The target is a bacterial lipocalin-like domain-containing protein.

Target sequence: MAVLQYSRAEDQAVIDVVSDTPDALDPTSLLGTWMNTNGASGGMAKVILTLKDGALTVRVIGADEPEPHDWGEITAAVYAKSVDSKDGMAFSATYDFGFMATHLQANVKQGVLVIASFTRFKDDSGRANYFVREFFYQP

Starting binder sequence: MSEETIKKVVKFLMMVIEFIKESKENGSEENRPDIKSLIIMAMKLALEMMKELEEEGEEVDEDLKKARQILQELLEEFF

Structure prediction before any mutation:
């Protein structure tokens, strides 16, 4: 029969573990559905950021041409603005489509998600690698 | 949505845009939080109004489209 019994503080504190490990970053400012401020963008129409199994998941919905294209879910790395912050306000992630790869670097500032997108073509099509910055808001 | 309401909002958006441009030209610091907040608030208003017009099946006013585009340029400059 298990009897729950608290221990005295002194029994518990012989060696107090000084946590040098930063707490997990709080990704709250990143989470949600983000819509492109430019409706004429040919790139990303919508970006959905969610927590799944404790990790930030990115899902991009590509621009409508001729229909929304779901890029699928990938895992992102989360960053704070400094070593002293627990506010997870930035992320990076890479989509690999085979014939090309698109690397995302993003941050939130004052309610705007800014995404720097770097696309490299891995085929022999002759298409140039390119960079674009896009801006997103929560409706 | 009434045409009068659209014209009033466009006038307001253009006044905000003018204020931001004057602040920039007069040597005001571009990274001021109050200026960034104004850009965001104006952009959200423009986008919401455009969304409402589209949901009503109405064509989006050309001056509203222009205001949104100018705000887009300011947003890209300040952020």
């Amino acid at each position: 029969m298990a009897v729950l019994q608290y221990s005295r503080a002194e029994d518990q504190a012989v060696i107090d573990v000084v946590s040098d490990t930063p707490d997990a970053l709080d990704p709250t400012s990143l989470l949600g559905t983000w819509m492109n401020t430019n409706g004429a963008s040919g790139g990303m129409a919508k970006v959905i950021l969610t927590l799944k199994d404790g990790a930030l998941t990115v899902r991009v919905i590509g621009a409508d041409e001729p229909e929304p294209h779901d890029w699928g879910e990938i895992t992102a790395a989360v960053y704070a603005k400094s070593v002293d912050s627990k506010d997870g306000m930035a992320f990076s992630a890479t989509y690999d489509f085979g014939f090309m790869a698109t690397h995302l670097q993003a941050n939130v500032k004052q309610g705007v998600l800014v995404i720097a997108s770097f696309t490299r073509f891995k085929d022999d099509s002759g298409r140039a690698n390119y960079f674009v910055r896009e801006f997103f808001y929560q409706p | 949505m009434s045409e009068e309401t659209i014209k009033k909002v466009v006038k307001f958006l253009m006044m905000v845009i003018e204020f931001i441009k004057e602040s920039k030209e007069n040597g005001s610091e571009e990274n001021r939080p109050d200026i960034k907040s104004l850009i965001i608030m104006a952009m959200k208003l423009a986008l919401e109004m455009m969304k409402e017009l589209e949901e009503e099946g109405e064509e989006v006013d050309e001056d509203l489209k222009k205001a949104r585009q100018i705000l887009q340029e300011l947003l890209e400059e300040f952020f």

Nothing here is measured in a laboratory: every structure and every outcome is a computed prediction.

The first variant carries p.Gln72Glu in the binder's third helix, where the glutamine hydrogen-bonds to target Thr37 and rests against both Thr37 and Asn38. With this swap, predicted affinity holds about steady. Glutamate keeps the hydrogen bond but loses the packing, which suggests that the polar link matters more. The starting sequence remains the working design.

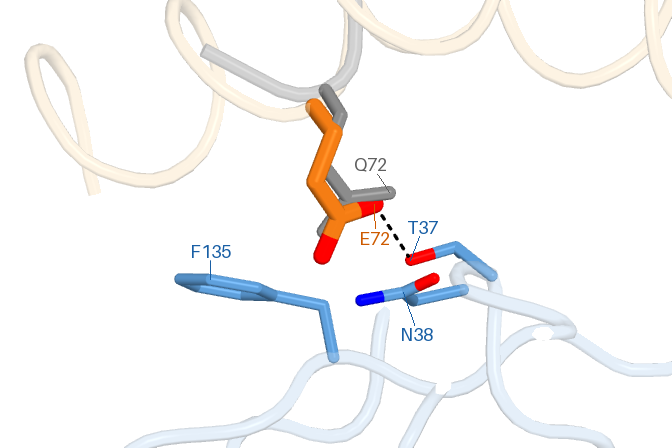
The p.Gln72Glu swap near target Thr37, Asn38 and Phe135, with the old side chain gray, the new one orange and target residues blue. These views use one predicted model apiece and draw its polar contacts as dashes; the text goes by what most predictions agree on, which may be fewer bonds.

Binder Phe79, at the end of the chain, lies against target Lys109 and Val112 and makes a backbone hydrogen bond to Arg133. Due to p.Phe79Glu, the modelled interaction is severely undermined. No reliable bound arrangement emerges. Although the target offers positive charges nearby, a carboxylate probably cannot replace a ring that covers valine and the hydrocarbon stem of lysine.

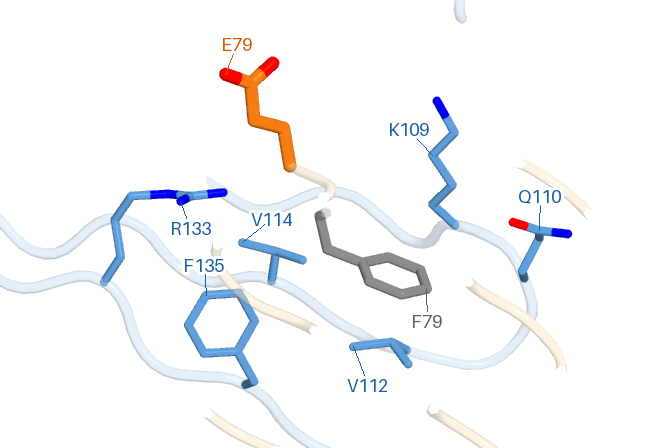
The p.Phe79Glu swap overlaid on the earlier pose, near target Lys109, Val112, Arg133 and Phe135.

In the second helix, binder Met43 leans on target Thr37. Predicted affinity following p.Met43Ser turns out lower. The binder's placement becomes uncertain, perhaps because serine is too short and polar to cover the threonine.

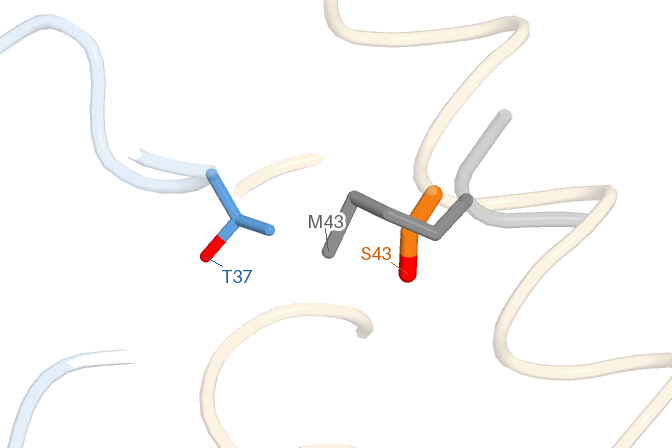
The p.Met43Ser swap beside target Thr37.

The swap p.Met43Leu puts a branched hydrocarbon at the same contact with target Thr37. In this variant, the binder's computed hold is essentially unchanged. Leucine preserves the packing, and binder Leu75 now reaches Thr37 too. Nonpolar bulk seems to suffice here, though the working design keeps methionine.

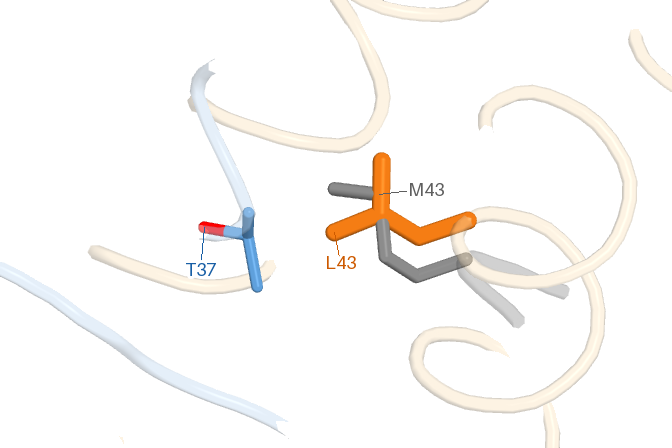
The p.Met43Leu swap beside target Thr37.

Binder Ser37, in the second helix, only grazes target Gln110. It is through p.Ser37Asp that the binder is modified, and its predicted affinity rises. Aspartate forms a hydrogen bond to Gln110, whose amide is a natural donor for a carboxylate. That added link is the likely source of the gain, and Asp37 enters the working design.

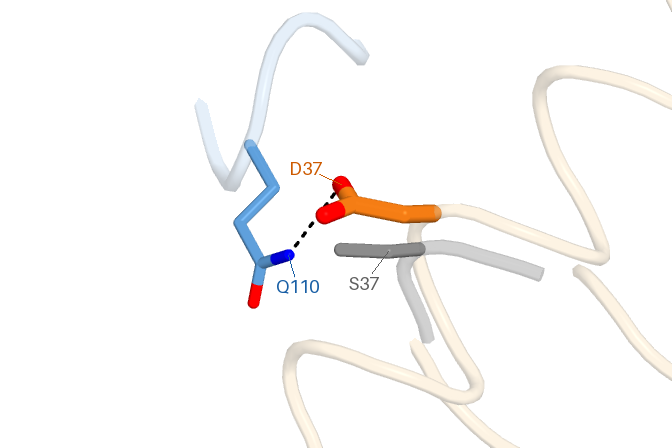
The p.Ser37Asp swap beside target Gln110.

Further along that helix, binder Lys44 lies against target Tyr137. Due to p.Lys44His, the predicted interaction is greatly weakened. The complex no longer takes a dependable shape. Histidine is shorter, stiffer and mostly uncharged, so it may be a poor substitute for a flexible chain lying along an aromatic ring.

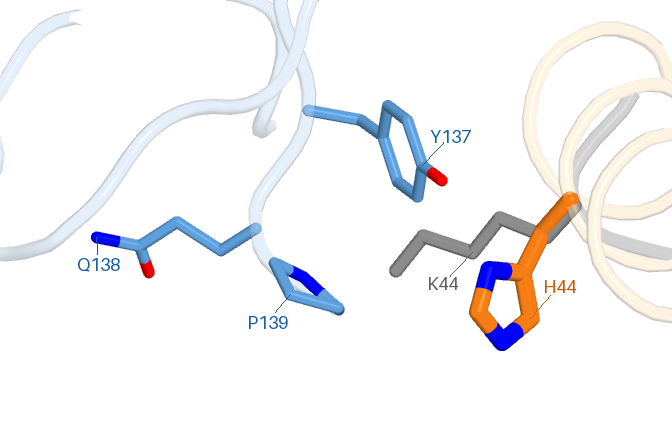
The p.Lys44His swap overlaid on the earlier pose, near target Tyr137, Gln138 and Pro139.

Binder Glu76, in the third helix, rests on target Phe135. Computed affinity following p.Glu76Asp turns out much lower. The binder has no well-defined position. Aspartate retains the charge but has one methylene fewer, so charge alone is evidently insufficient, and reach toward the ring may matter.

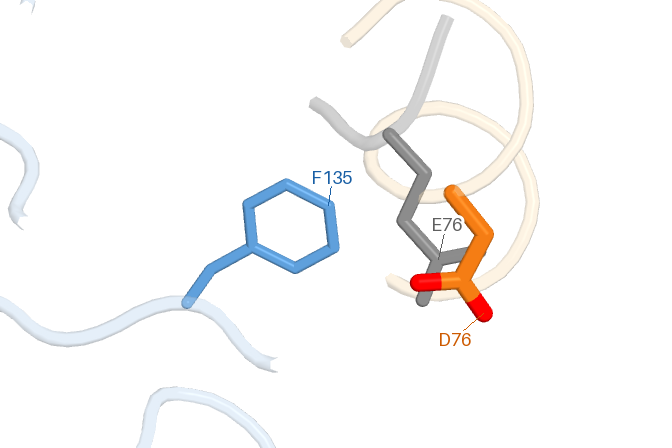
The p.Glu76Asp swap beside target Phe135.

The next variant combines p.Leu47Met and p.Leu75Thr. Binder Leu47, in the second helix, touches target Thr37 and Tyr137, while Leu75, in the third, touches Phe135. In this variant, the modelled hold is far weaker. No convincing complex is predicted. Threonine offers less nonpolar surface and methionine changes the shape of the contact, but their effects cannot be separated.

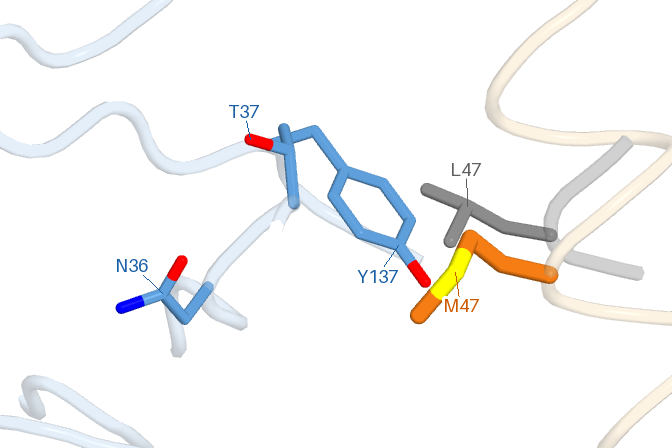
The p.Leu47Met swap near target Asn36, Thr37 and Tyr137.

In the working design, binder Gln72 both touches and hydrogen-bonds to target Thr37. The binder is modified through p.Gln72Leu, and its predicted affinity falls. Its docking becomes uncertain. Leucine cannot make the side-chain hydrogen bond that the tolerated glutamate preserved, which points to a need for a polar tip here.

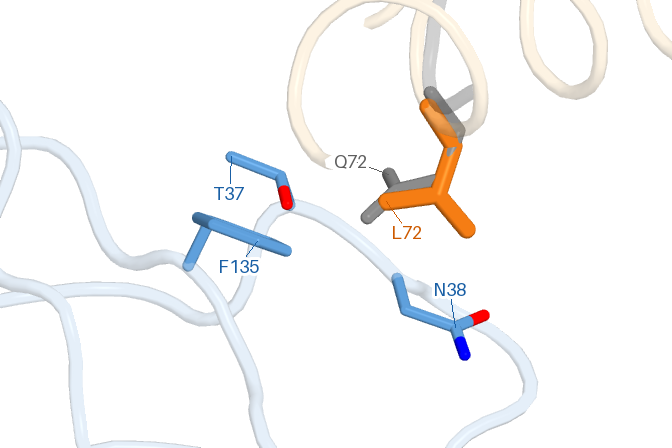
The p.Gln72Leu swap near target Thr37, Asn38 and Phe135.

The swap p.Leu75Glu alters only the binder leucine that sits against target Phe135. Due to this change, the computed interaction is badly undermined. A trustworthy pose is lacking. Shielding a carboxylate from water beside a phenyl ring is costly, so this site probably needs a hydrophobic side chain.

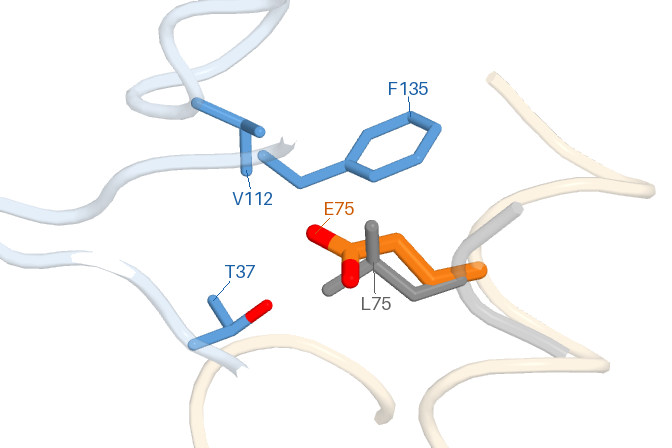
The p.Leu75Glu swap overlaid on the earlier pose, near target Thr37, Val112 and Phe135.

With p.Met43Lys, a charged residue replaces the binder methionine resting on target Thr37. Predicted affinity following the swap turns out far lower. The binder finds no clear seat. Lysine has roughly methionine's length, so its charge is the likely problem, consistent with leucine being tolerated and serine faring worse.

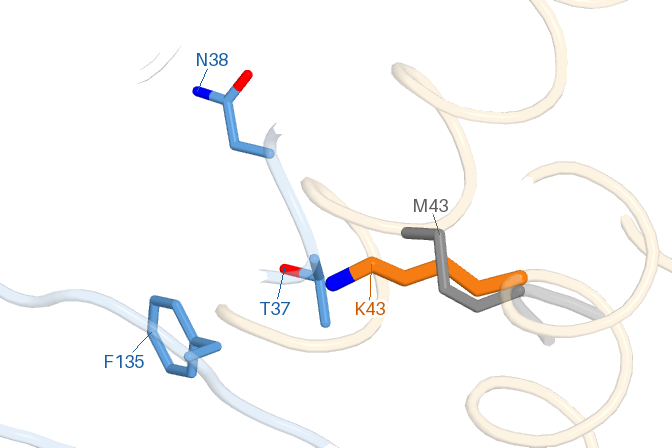
The p.Met43Lys swap overlaid on the earlier pose, near target Thr37, Asn38 and Phe135.

Binder Lys36, in the second helix, touches target Gln110 and sits close to the like charge of target Lys109. In the p.Lys36Arg variant, the predicted hold is much stronger. Arginine keeps the Gln110 contact, adds a hydrogen bond to it and also lies against Lys109. Its broad guanidinium group spreads the charge and offers several donors, which plausibly outweighs the remaining repulsion. Arg36 joins Asp37 in the working design.

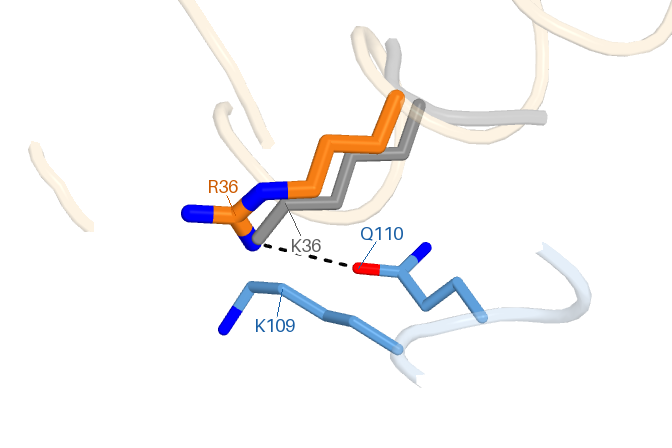
The p.Lys36Arg swap near target Lys109 and Gln110.

Two swaps in the second helix, p.Pro33Glu and p.Leu47Ser, come together. Binder Pro33 makes a backbone hydrogen bond with target Gln110, and Leu47 rests on target Tyr137. With the binder so modified, its computed affinity falls steeply. The bound arrangement is unresolved. Serine could leave the tyrosine uncovered, and losing proline could shift the backbone near Gln110; either or both may be responsible.

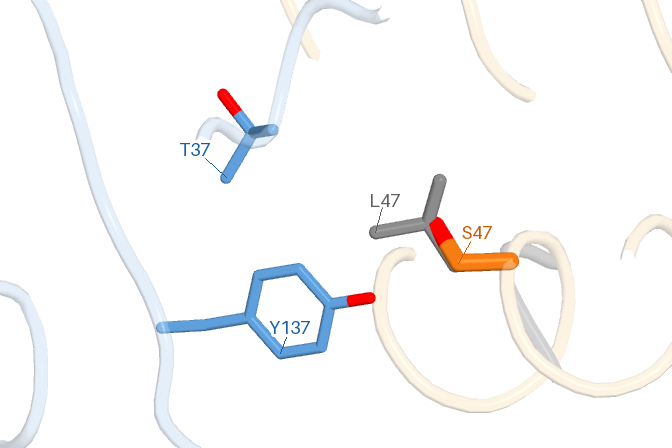
The p.Leu47Ser swap overlaid on the earlier pose, near target Thr37 and Tyr137.

The swap p.Glu76Gln keeps the length of the binder side chain lying on target Phe135 but removes its charge. Due to this swap, the modelled interaction is sharply undermined. No credible pose results. Taken with aspartate, this suggests that both length and charge matter, although the packing contact does not explain why charge should.

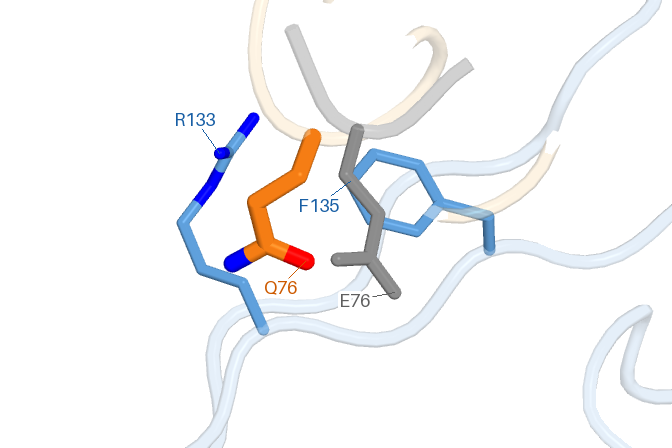
The p.Glu76Gln swap near target Arg133 and Phe135.

Another variant pairs p.Lys44Asp with p.Glu76Ser, replacing the binder residues that lie on target Tyr137 and Phe135, respectively. Predicted affinity following these swaps turns out much lower. The binder cannot be placed with confidence. Both side chains are shortened and may fall short of their aromatic partners, but both also change charge, and neither swap can be singled out.

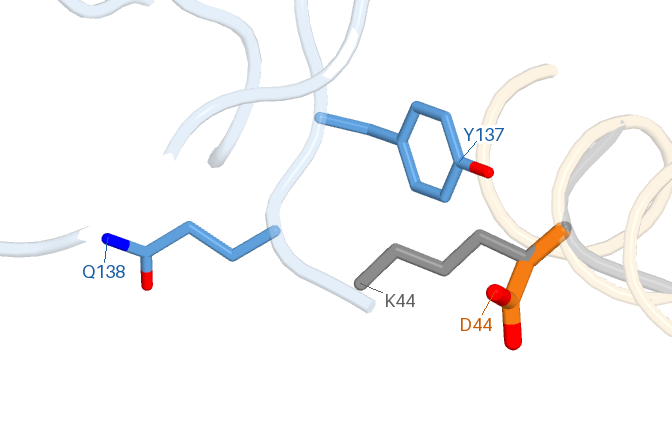
The p.Lys44Asp swap overlaid on the earlier pose, near target Tyr137 and Gln138.

In the second helix, binder Ile40 touches target Val112, while Glu48 has no consistent contact with the target. In the variant with p.Ile40Val and p.Glu48Phe, the computed hold is stronger. Val40 only brushes target Gln110 and Val112, Phe48 has no lasting partner, and binder Leu47 gains a contact with target Thr37. The helix may settle a little differently, but the contacts neither clearly explain the gain nor assign it to one swap. Both pass into the working design.

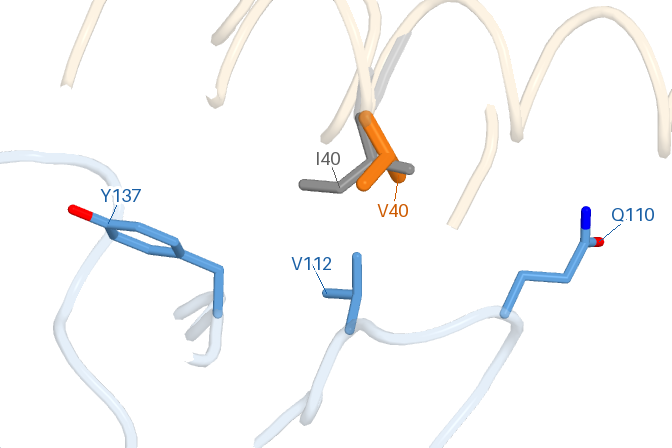
The p.Ile40Val swap near target Gln110, Val112 and Tyr137.

Binder Leu47 now spans target Thr37 and Tyr137. It is through p.Leu47Pro that the binder is modified, and its predicted affinity drops. Proline retains only the Tyr137 contact, while binder Met43 gains one with Tyr137 and Leu75 gains one with Thr37. These additions apparently fail to make up for leucine's reach, and proline may also strain the helix.

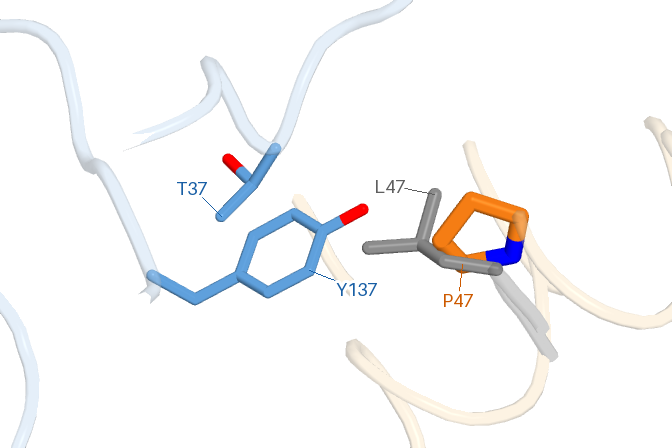
The p.Leu47Pro swap near target Thr37 and Tyr137.

The swaps p.Lys44His and p.Glu76Gln are next applied together. In the working design, binder Lys44 lies on target Tyr137 and hydrogen-bonds to the backbone of Gln138, while Glu76 rests on Phe135. Due to the pair, the predicted interaction is weakened. His44 keeps the tyrosine contact but loses the hydrogen bond, a possible cause of the decline. Gln76 stays on Phe135 and bonds to the target's Arg133 backbone, and binder Val40 and Leu75 gain contacts with target Val112 and Thr37, respectively. The loss is milder than either swap caused alone in earlier designs, so their cost seems to depend on the surrounding sequence.

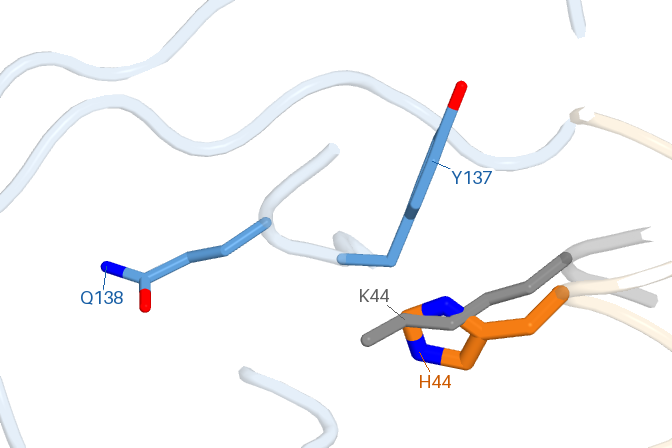
The p.Lys44His swap near target Tyr137 and Gln138.

With p.Leu47Asn, a polar residue of similar size replaces the binder leucine bridging target Thr37 and Tyr137. Computed affinity following this swap turns out lower. Asparagine hydrogen-bonds to the Thr37 backbone, and binder Leu75 gains a contact with Thr37, but both of Leu47's packing contacts disappear. As with proline, the loss of nonpolar coverage across the two target residues probably outweighs what is gained.

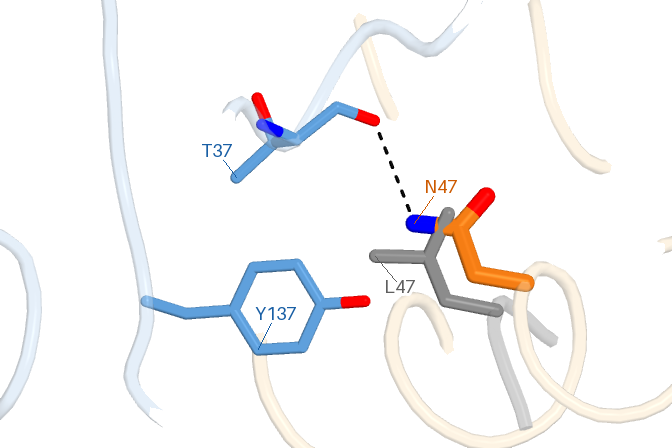
The p.Leu47Asn swap near target Thr37 and Tyr137.

The best design overall carries p.Lys36Arg, p.Ser37Asp, p.Ile40Val and p.Glu48Phe. It is predicted to bind far better than the starting sequence, and its interface is modelled with confidence.

Final binder sequence: MSEETIKKVVKFLMMVIEFIKESKENGSEENRPDIRDLIVMAMKLALFMMKELEEEGEEVDEDLKKARQILQELLEEFF

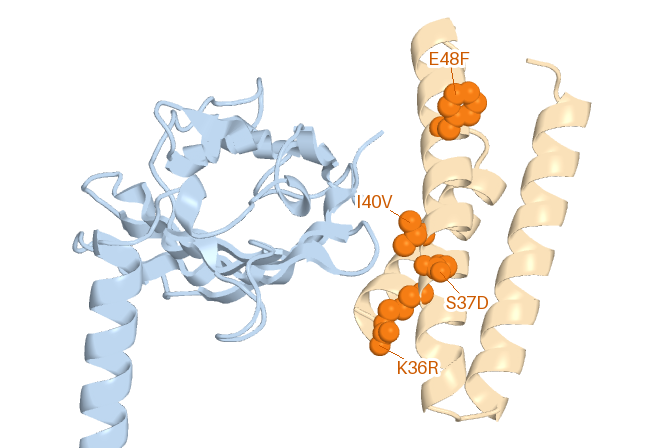
The final complex, with the target pale blue, the binder pale orange and the side chains that differ from the start as orange spheres.

Against this target, the predictions favor nonpolar packing on Thr37 and the strand residues Val112, Phe135 and Tyr137, supported by hydrogen bonds to the loops. The binder supplies that packing with methionine or leucine at 43, leucines at 47 and 75, and Phe79, which in the final design touches target Lys109, Val112 and Phe135. The target's two aromatic rings also appear to prefer long partners, binder Lys44 on Tyr137 and Glu76 on Phe135.

The clearest predicted gains come at target Gln110, where binder Arg36 and Asp37 add hydrogen bonds alongside the backbone bond from Pro33. At target Thr37, the predictions favor glutamine or glutamate at binder position 72; binder Arg68 also bonds to that threonine's backbone, though its importance is untested. Binder Val40 and Phe48 are supported only as a pair.

The predictions argue against charge at binder positions 43, 75 and 79, serine at 43, proline or asparagine at 47, and leucine at 72. They also disfavor histidine at 44 and even conservative replacements for Glu76. On this surface, a new hydrogen bond appears most useful when it leaves the existing packing intact.